The binder covered a patch of a fungal DNA-directed RNA polymerase subunit where an exposed strand near the N-terminus ran beside loops bearing both hydrophobic and basic side chains. All structures and effects on binding described here were computed, and none was measured.

The target sequence was: MYTLVTLADVVQIQPTEFSKPSMRSIEDYINAKYADKVIHKVGLCVGFHSLMSASEGLIGHGTGTVNVNVDFRLIVFRPFRGEIIRATITRADVSGLTLSADFFEDIHVPLNLMFEDTEWKQDDSGQWAYIWKTDDGEGGVNEFYFDVAETCMVRVEEEVWTDVSPDALRSQSYANEEEEENAKRMAPYLIRGSMMHAGLGPTLWWAGEEAVAEEDTAMNGT

The starting design, a minibinder of 65 residues, was: MILDNPTAEEIKEIFKNFSGAELRALFAENGWYFYVGPDGEVQLRNADGEFIAVLTEEDLEKFFQ

On the target, the patch comprised the strand residues Leu4 to Val10, Asp71, Arg78 and Glu159, and the loop residues Met1, His40 to Val42 and Pro79 to Arg81. Each candidate was made from, and compared with, the best design so far, called the template. The first template was the starting design, which could not be placed reliably on the target.

The first candidate carried P38L, in a binder loop, and was superior by the score. The binder now took a defined position, with Leu38 against the target's Ala8, Asp9 and Val10. Leucine probably offered this strand more nonpolar surface, although release from proline's rigid backbone may also have helped. Leu38 was carried forward.

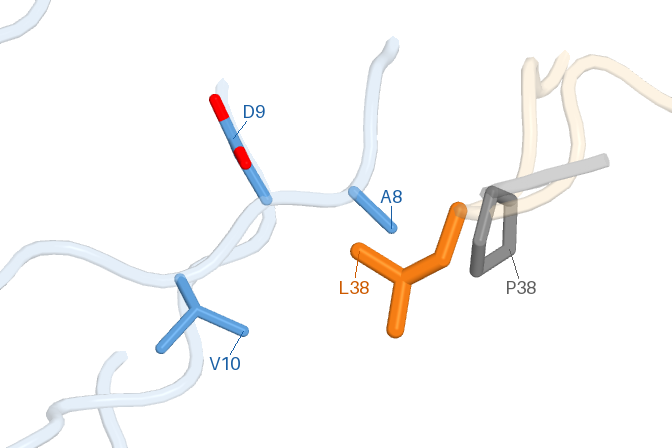
P38L is shown beside target Ala8, Asp9 and Val10, with the old side chain in gray, the new one in orange and target residues in blue. In every panel, a dashed line is a polar contact in that particular model; a bond that most other predictions lack is treated as absent in the text.

Combining Y35F, L38M and F64R was predicted to weaken binding greatly. In the template, Tyr35 lay against target Thr6, Ala8 and Asp71 and hydrogen-bonded to the last, while Phe64 rested on target Arg78 and Phe80. No credible complex emerged. Losing the tyrosine hydroxyl or placing a positive charge beside Arg78 could have been responsible, but the three substitutions were not separated.

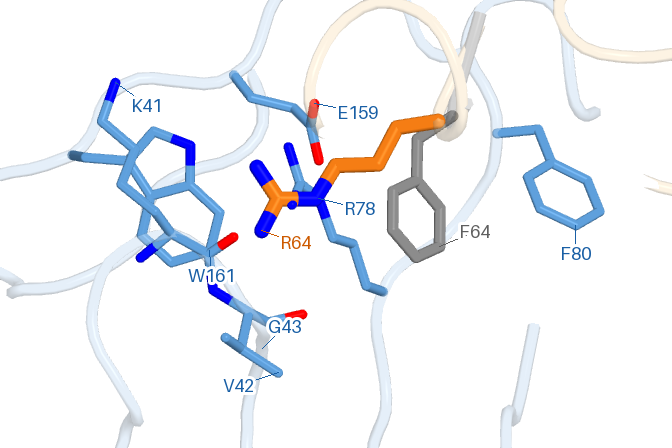
F64R is overlaid on the template's pose, near target Arg78, Phe80 and Glu159.

A candidate with V36M, L38M and E57D was far inferior by the score. Val36, in the binder's first strand, had formed backbone hydrogen bonds with target Thr6 and Ala8 and touched Leu7, while Glu57, in the third helix, had made a salt bridge to target Lys41. The binder's placement became uncertain, perhaps because flexible methionines fitted less well than branched residues, or because aspartate fell short of the lysine.

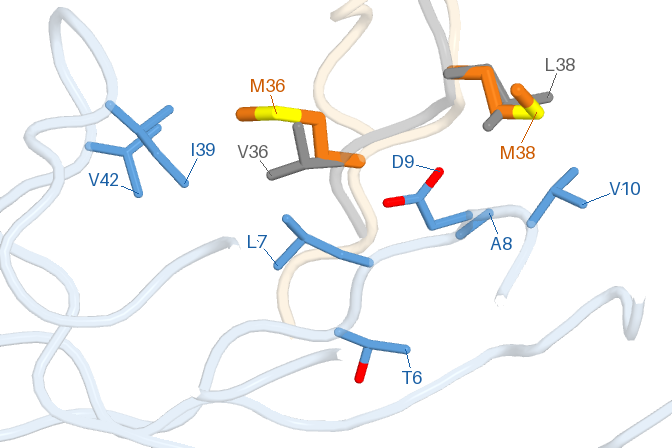
V36M and L38M are shown along target Thr6 to Val10.

The single substitution E61L, in the third helix, was predicted to weaken binding. Glu61 had formed a salt bridge with target Lys41, whereas leucine only grazed Arg78 and Glu159. A new contact between binder Phe64 and target Thr3 did not compensate, suggesting that this charged part of the surface called for an acidic partner.

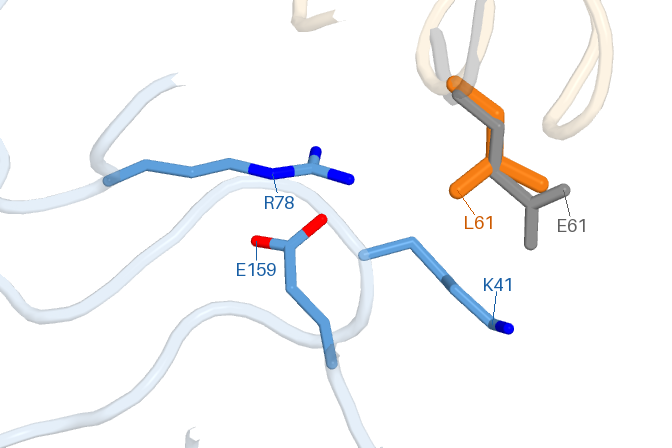
E61L is shown among target Lys41, Arg78 and Glu159.

Pairing E61Q with F64W gave a candidate that was inferior by the score. Glutamine, close to glutamate in shape but neutral, made only marginal contact with target Lys41. Trp64 kept the contact with target Arg78 and the backbone hydrogen bond to Arg81 but lost Phe80, while binder Arg24 gained target Met1. The missing salt bridge echoed E61L, though the larger ring may have contributed.

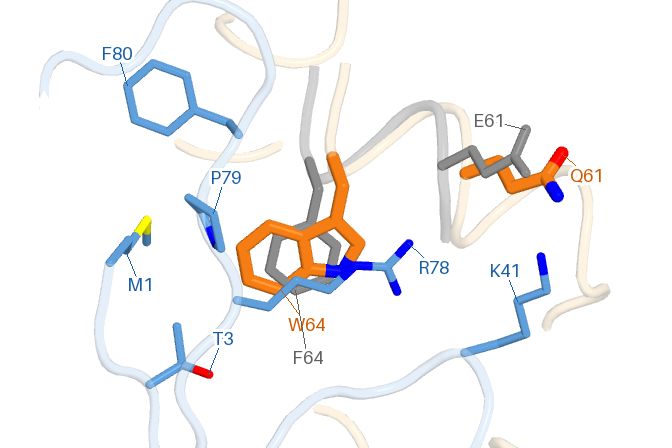
F64W and E61Q appear with target Lys41, Arg78, Pro79 and Phe80.

At the binder's C-terminus, F64E and Q65Y together were predicted to weaken binding sharply. Phe64 had lain against target Arg78 and Phe80 and shared a backbone hydrogen bond with Arg81, a residue that binder Gln65 only just reached. The candidate had no reliable position on the target. Glutamate could have complemented the charge of Arg78 but was probably a poor partner for the nonpolar ring of Phe80, although a contribution from Tyr65 could not be excluded.

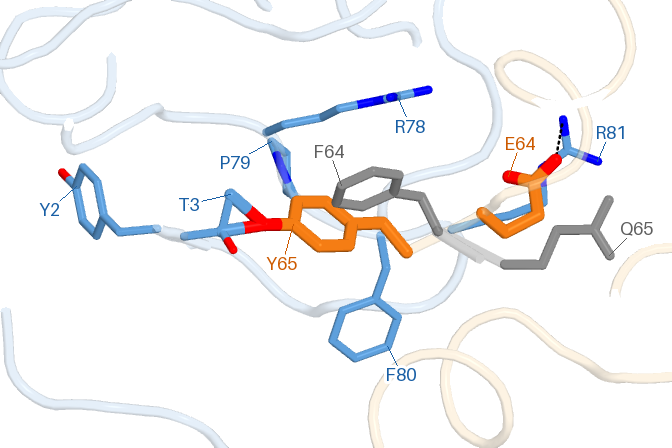
F64E and Q65Y are shown near target Arg78 to Arg81.

The adjacent strand substitutions V36F and G37L were predicted to weaken binding. Phe36 preserved the backbone pairing and reached target Val5 and Val42 as well as Leu7. Leu37 found no lasting partner, where glycine had brushed target Ala8. The contacts did not explain the loss, and wider hydrophobic contact was evidently no guarantee of improvement.

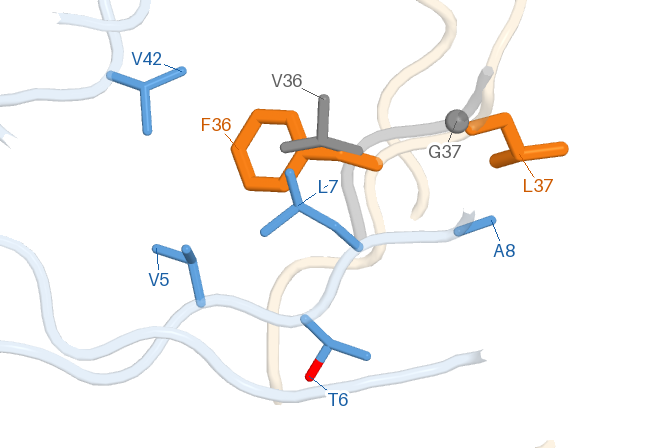
V36F and G37L are shown against target Val5 to Ala8 and Val42.

With R24M, F34K and L60Y, the next candidate was markedly inferior by the score. In the template, Arg24 of the second helix leaned on target Phe80, Phe34 paired through its backbone with target Thr6, and Leu60 lay at the fringe of target Lys41 and Arg78. No dependable arrangement was obtained, and with two helices and a strand altered at once, the cause could not be assigned.

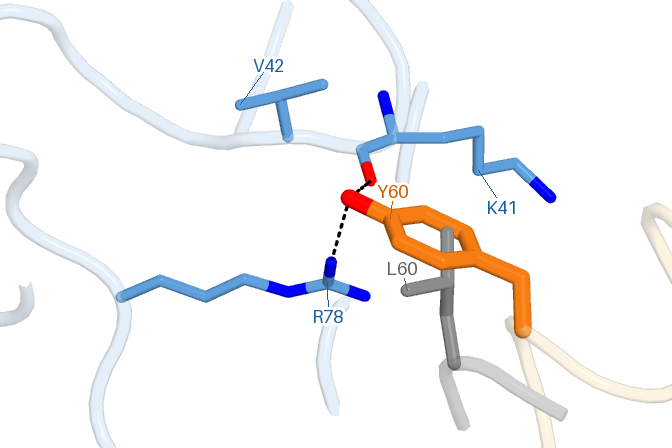
L60Y is shown near target Lys41, Val42 and Arg78.

On its own, Y35K was predicted to weaken binding. Lysine might in principle have paired with target Asp71, yet the binder no longer had a well-defined position. Tyrosine probably suited this strand site because it supplied both a flat ring to lie over target Thr6 and a hydroxyl for Asp71.

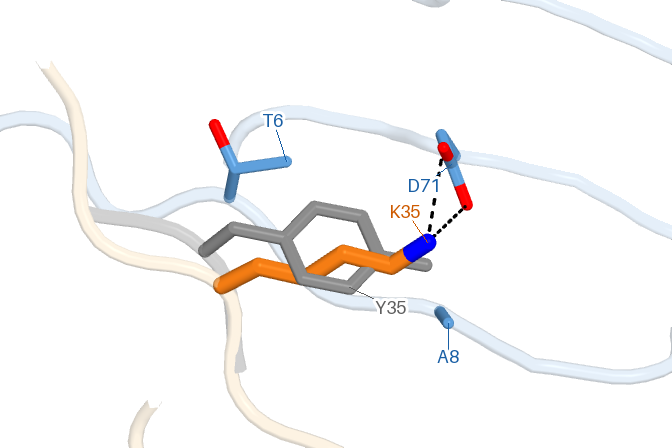
Y35K is drawn with target Thr6, Ala8 and Asp71.

Together, V36I and E61D were predicted to strengthen binding greatly. Ile36 retained the backbone bonds and the contact with target Leu7, and added Val5 and Val42. Asp61 formed salt bridges with both target Lys41 and Arg78, where glutamate had engaged only the lysine. These gains apparently outweighed the nearby like charge of target Glu159 and the loss of binder Tyr35's contact with Ala8. Neither substitution could be credited alone, and both entered the template.

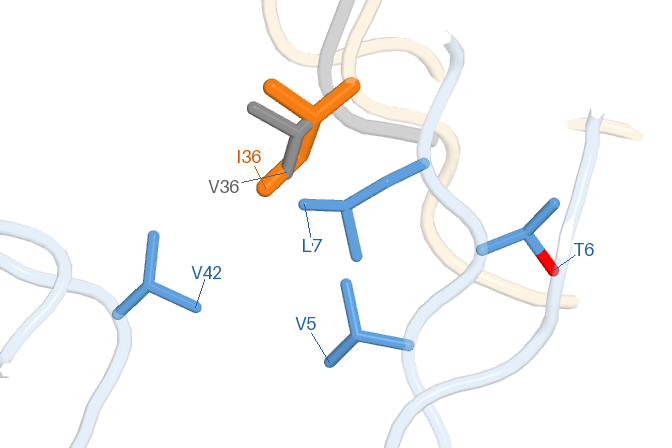
V36I is shown beside target Val5, Thr6, Leu7 and Val42.

The candidate bearing R24E and Q65F was far inferior by the score. Binder residue 24 moved from target Phe80 to Met1. The terminal Gln65 had only skimmed target Phe80 and Arg81, whereas Phe65 lay against Arg81, Val156, Glu158 and Glu159. Elsewhere, binder Tyr35 lost both its hydrogen bond and its packing with Asp71. The new peripheral contacts seemed to be worth less than those surrendered.

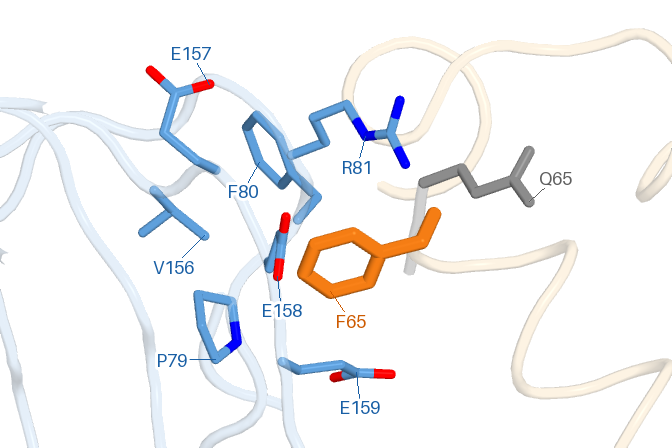
Q65F appears with target Phe80, Arg81 and Val156 to Glu159.

Shortening a loop side chain through L38A was predicted to weaken binding substantially. In this template Leu38 covered target Ala8 and Asp9, but alanine scarcely reached Ala8. This implied that the benefit of P38L involved the leucine side chain itself, beyond the removal of proline.

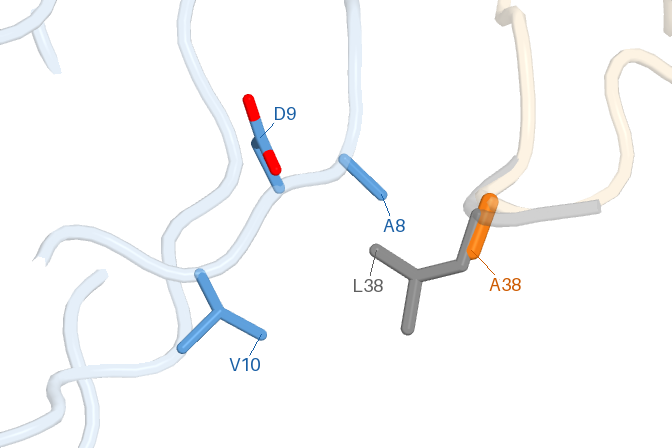
L38A is shown next to target Ala8, Asp9 and Val10.

A candidate combining Y33S, I36V and F64V was superior by the score. Ser33 gave up tyrosine's contact with target Thr6 for a faint one with Leu4, and Val36 kept the backbone pairing without isoleucine's packing. Val64 retained target Arg78, Phe80 and the backbone bond to Arg81, and added Pro79. Along the same helix, Glu57 gained a hydrogen bond to target His40, while Leu60 met Lys41 and made a backbone hydrogen bond with Arg78. The smaller residue at 64 may have let the helix settle closer, though its effect was not isolated. All three substitutions passed into the template.

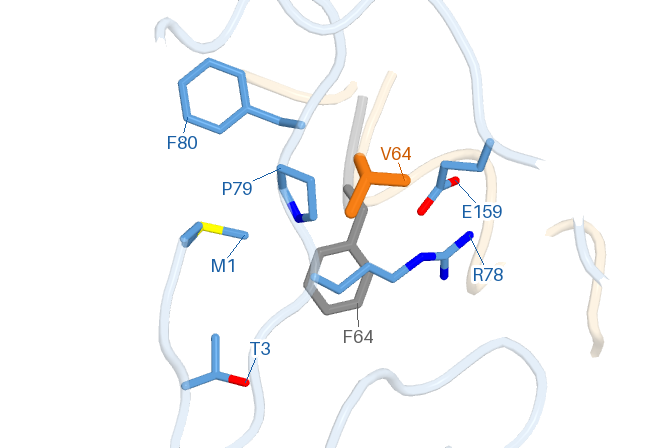
F64V is shown with target Arg78, Pro79 and Phe80.

Introducing R24M, V36L and D61E was predicted to weaken binding severely. The template's Arg24 had touched target Met1 and Phe80, its Val36 had paired with the target strand, and its Asp61 had bridged Lys41 and Arg78. The candidate could not be positioned with confidence. Leucine's lower strand preference, glutamate's extra length and the loss of arginine were all possible causes.

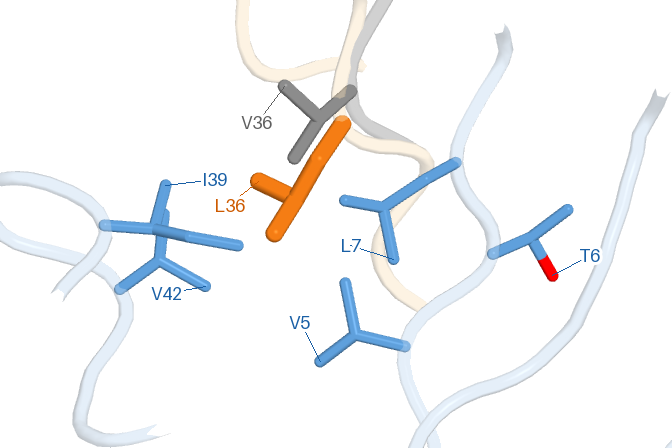
V36L is overlaid on the template's pose, near target Val5, Leu7, Ile39 and Val42.

The L38N candidate was inferior by the score. Asparagine hardly met target Ala8, where leucine had covered Ala8 and Asp9. Binder Val36 gained packing with target Val5, Leu7 and Val42 but lost its backbone bond to Ala8, and Tyr35 parted from target Asp71. Leucine in the loop may therefore have helped keep the preceding strand aligned.

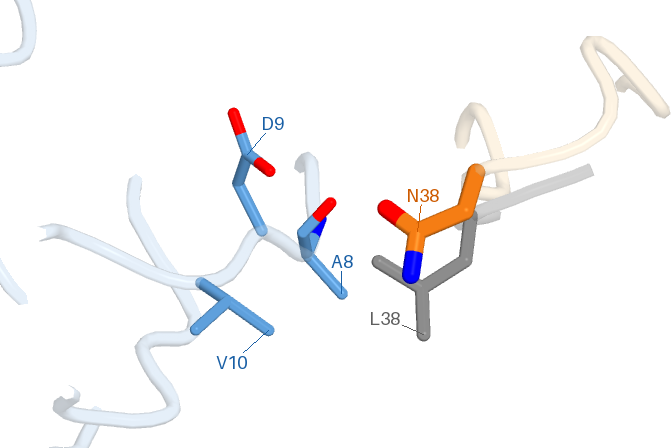
L38N is drawn beside target Ala8, Asp9 and Val10.

The best design overall was the candidate made with Y33S, I36V and F64V. It differed from the start by Y33S, P38L, E61D and F64V, was far superior to it by the score, and had a confidently predicted interface.

Its sequence was: MILDNPTAEEIKEIFKNFSGAELRALFAENGWSFYVGLDGEVQLRNADGEFIAVLTEEDLDKFVQ

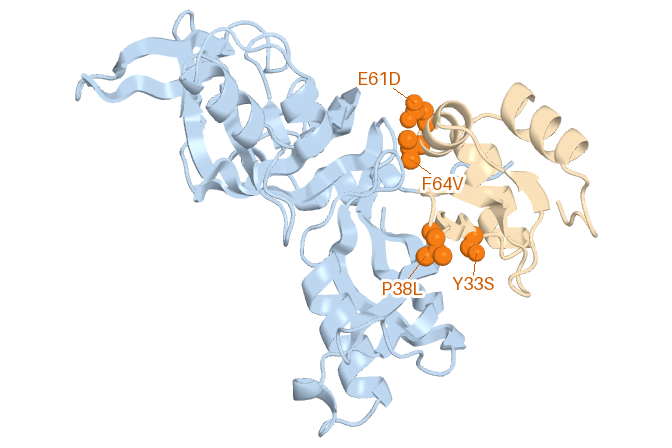
The whole final complex is shown with the target in pale blue, the binder in pale orange and the side chains that differ from the start as orange spheres.

The predictions favored a binder that paired a strand with the target's exposed strand and laid a helix against the neighboring basic residues. Binder Phe34 and Val36 supplied backbone bonds to target Thr6 and Ala8, with a β-branched valine or isoleucine at 36 in every template. Single substitutions supported tyrosine at 35, facing target Asp71, and a sizeable aliphatic leucine at 38. On the helix, the favored designs had an acid at 61, preferably aspartate between target Lys41 and Arg78, and valine or phenylalanine at 64 against target Phe80. Binder Glu57 and Leu60 also engaged Lys41, while Arg24 and Phe63 covered target Met1.

The predictions disfavored proline, alanine or asparagine at 38, lysine at 35, and loss of the negative charge at 61. Charged residues at 64, side chains other than valine or isoleucine at 36, methionine at 38 and replacement of Arg24 also appeared best avoided, although these were seen only alongside other substitutions.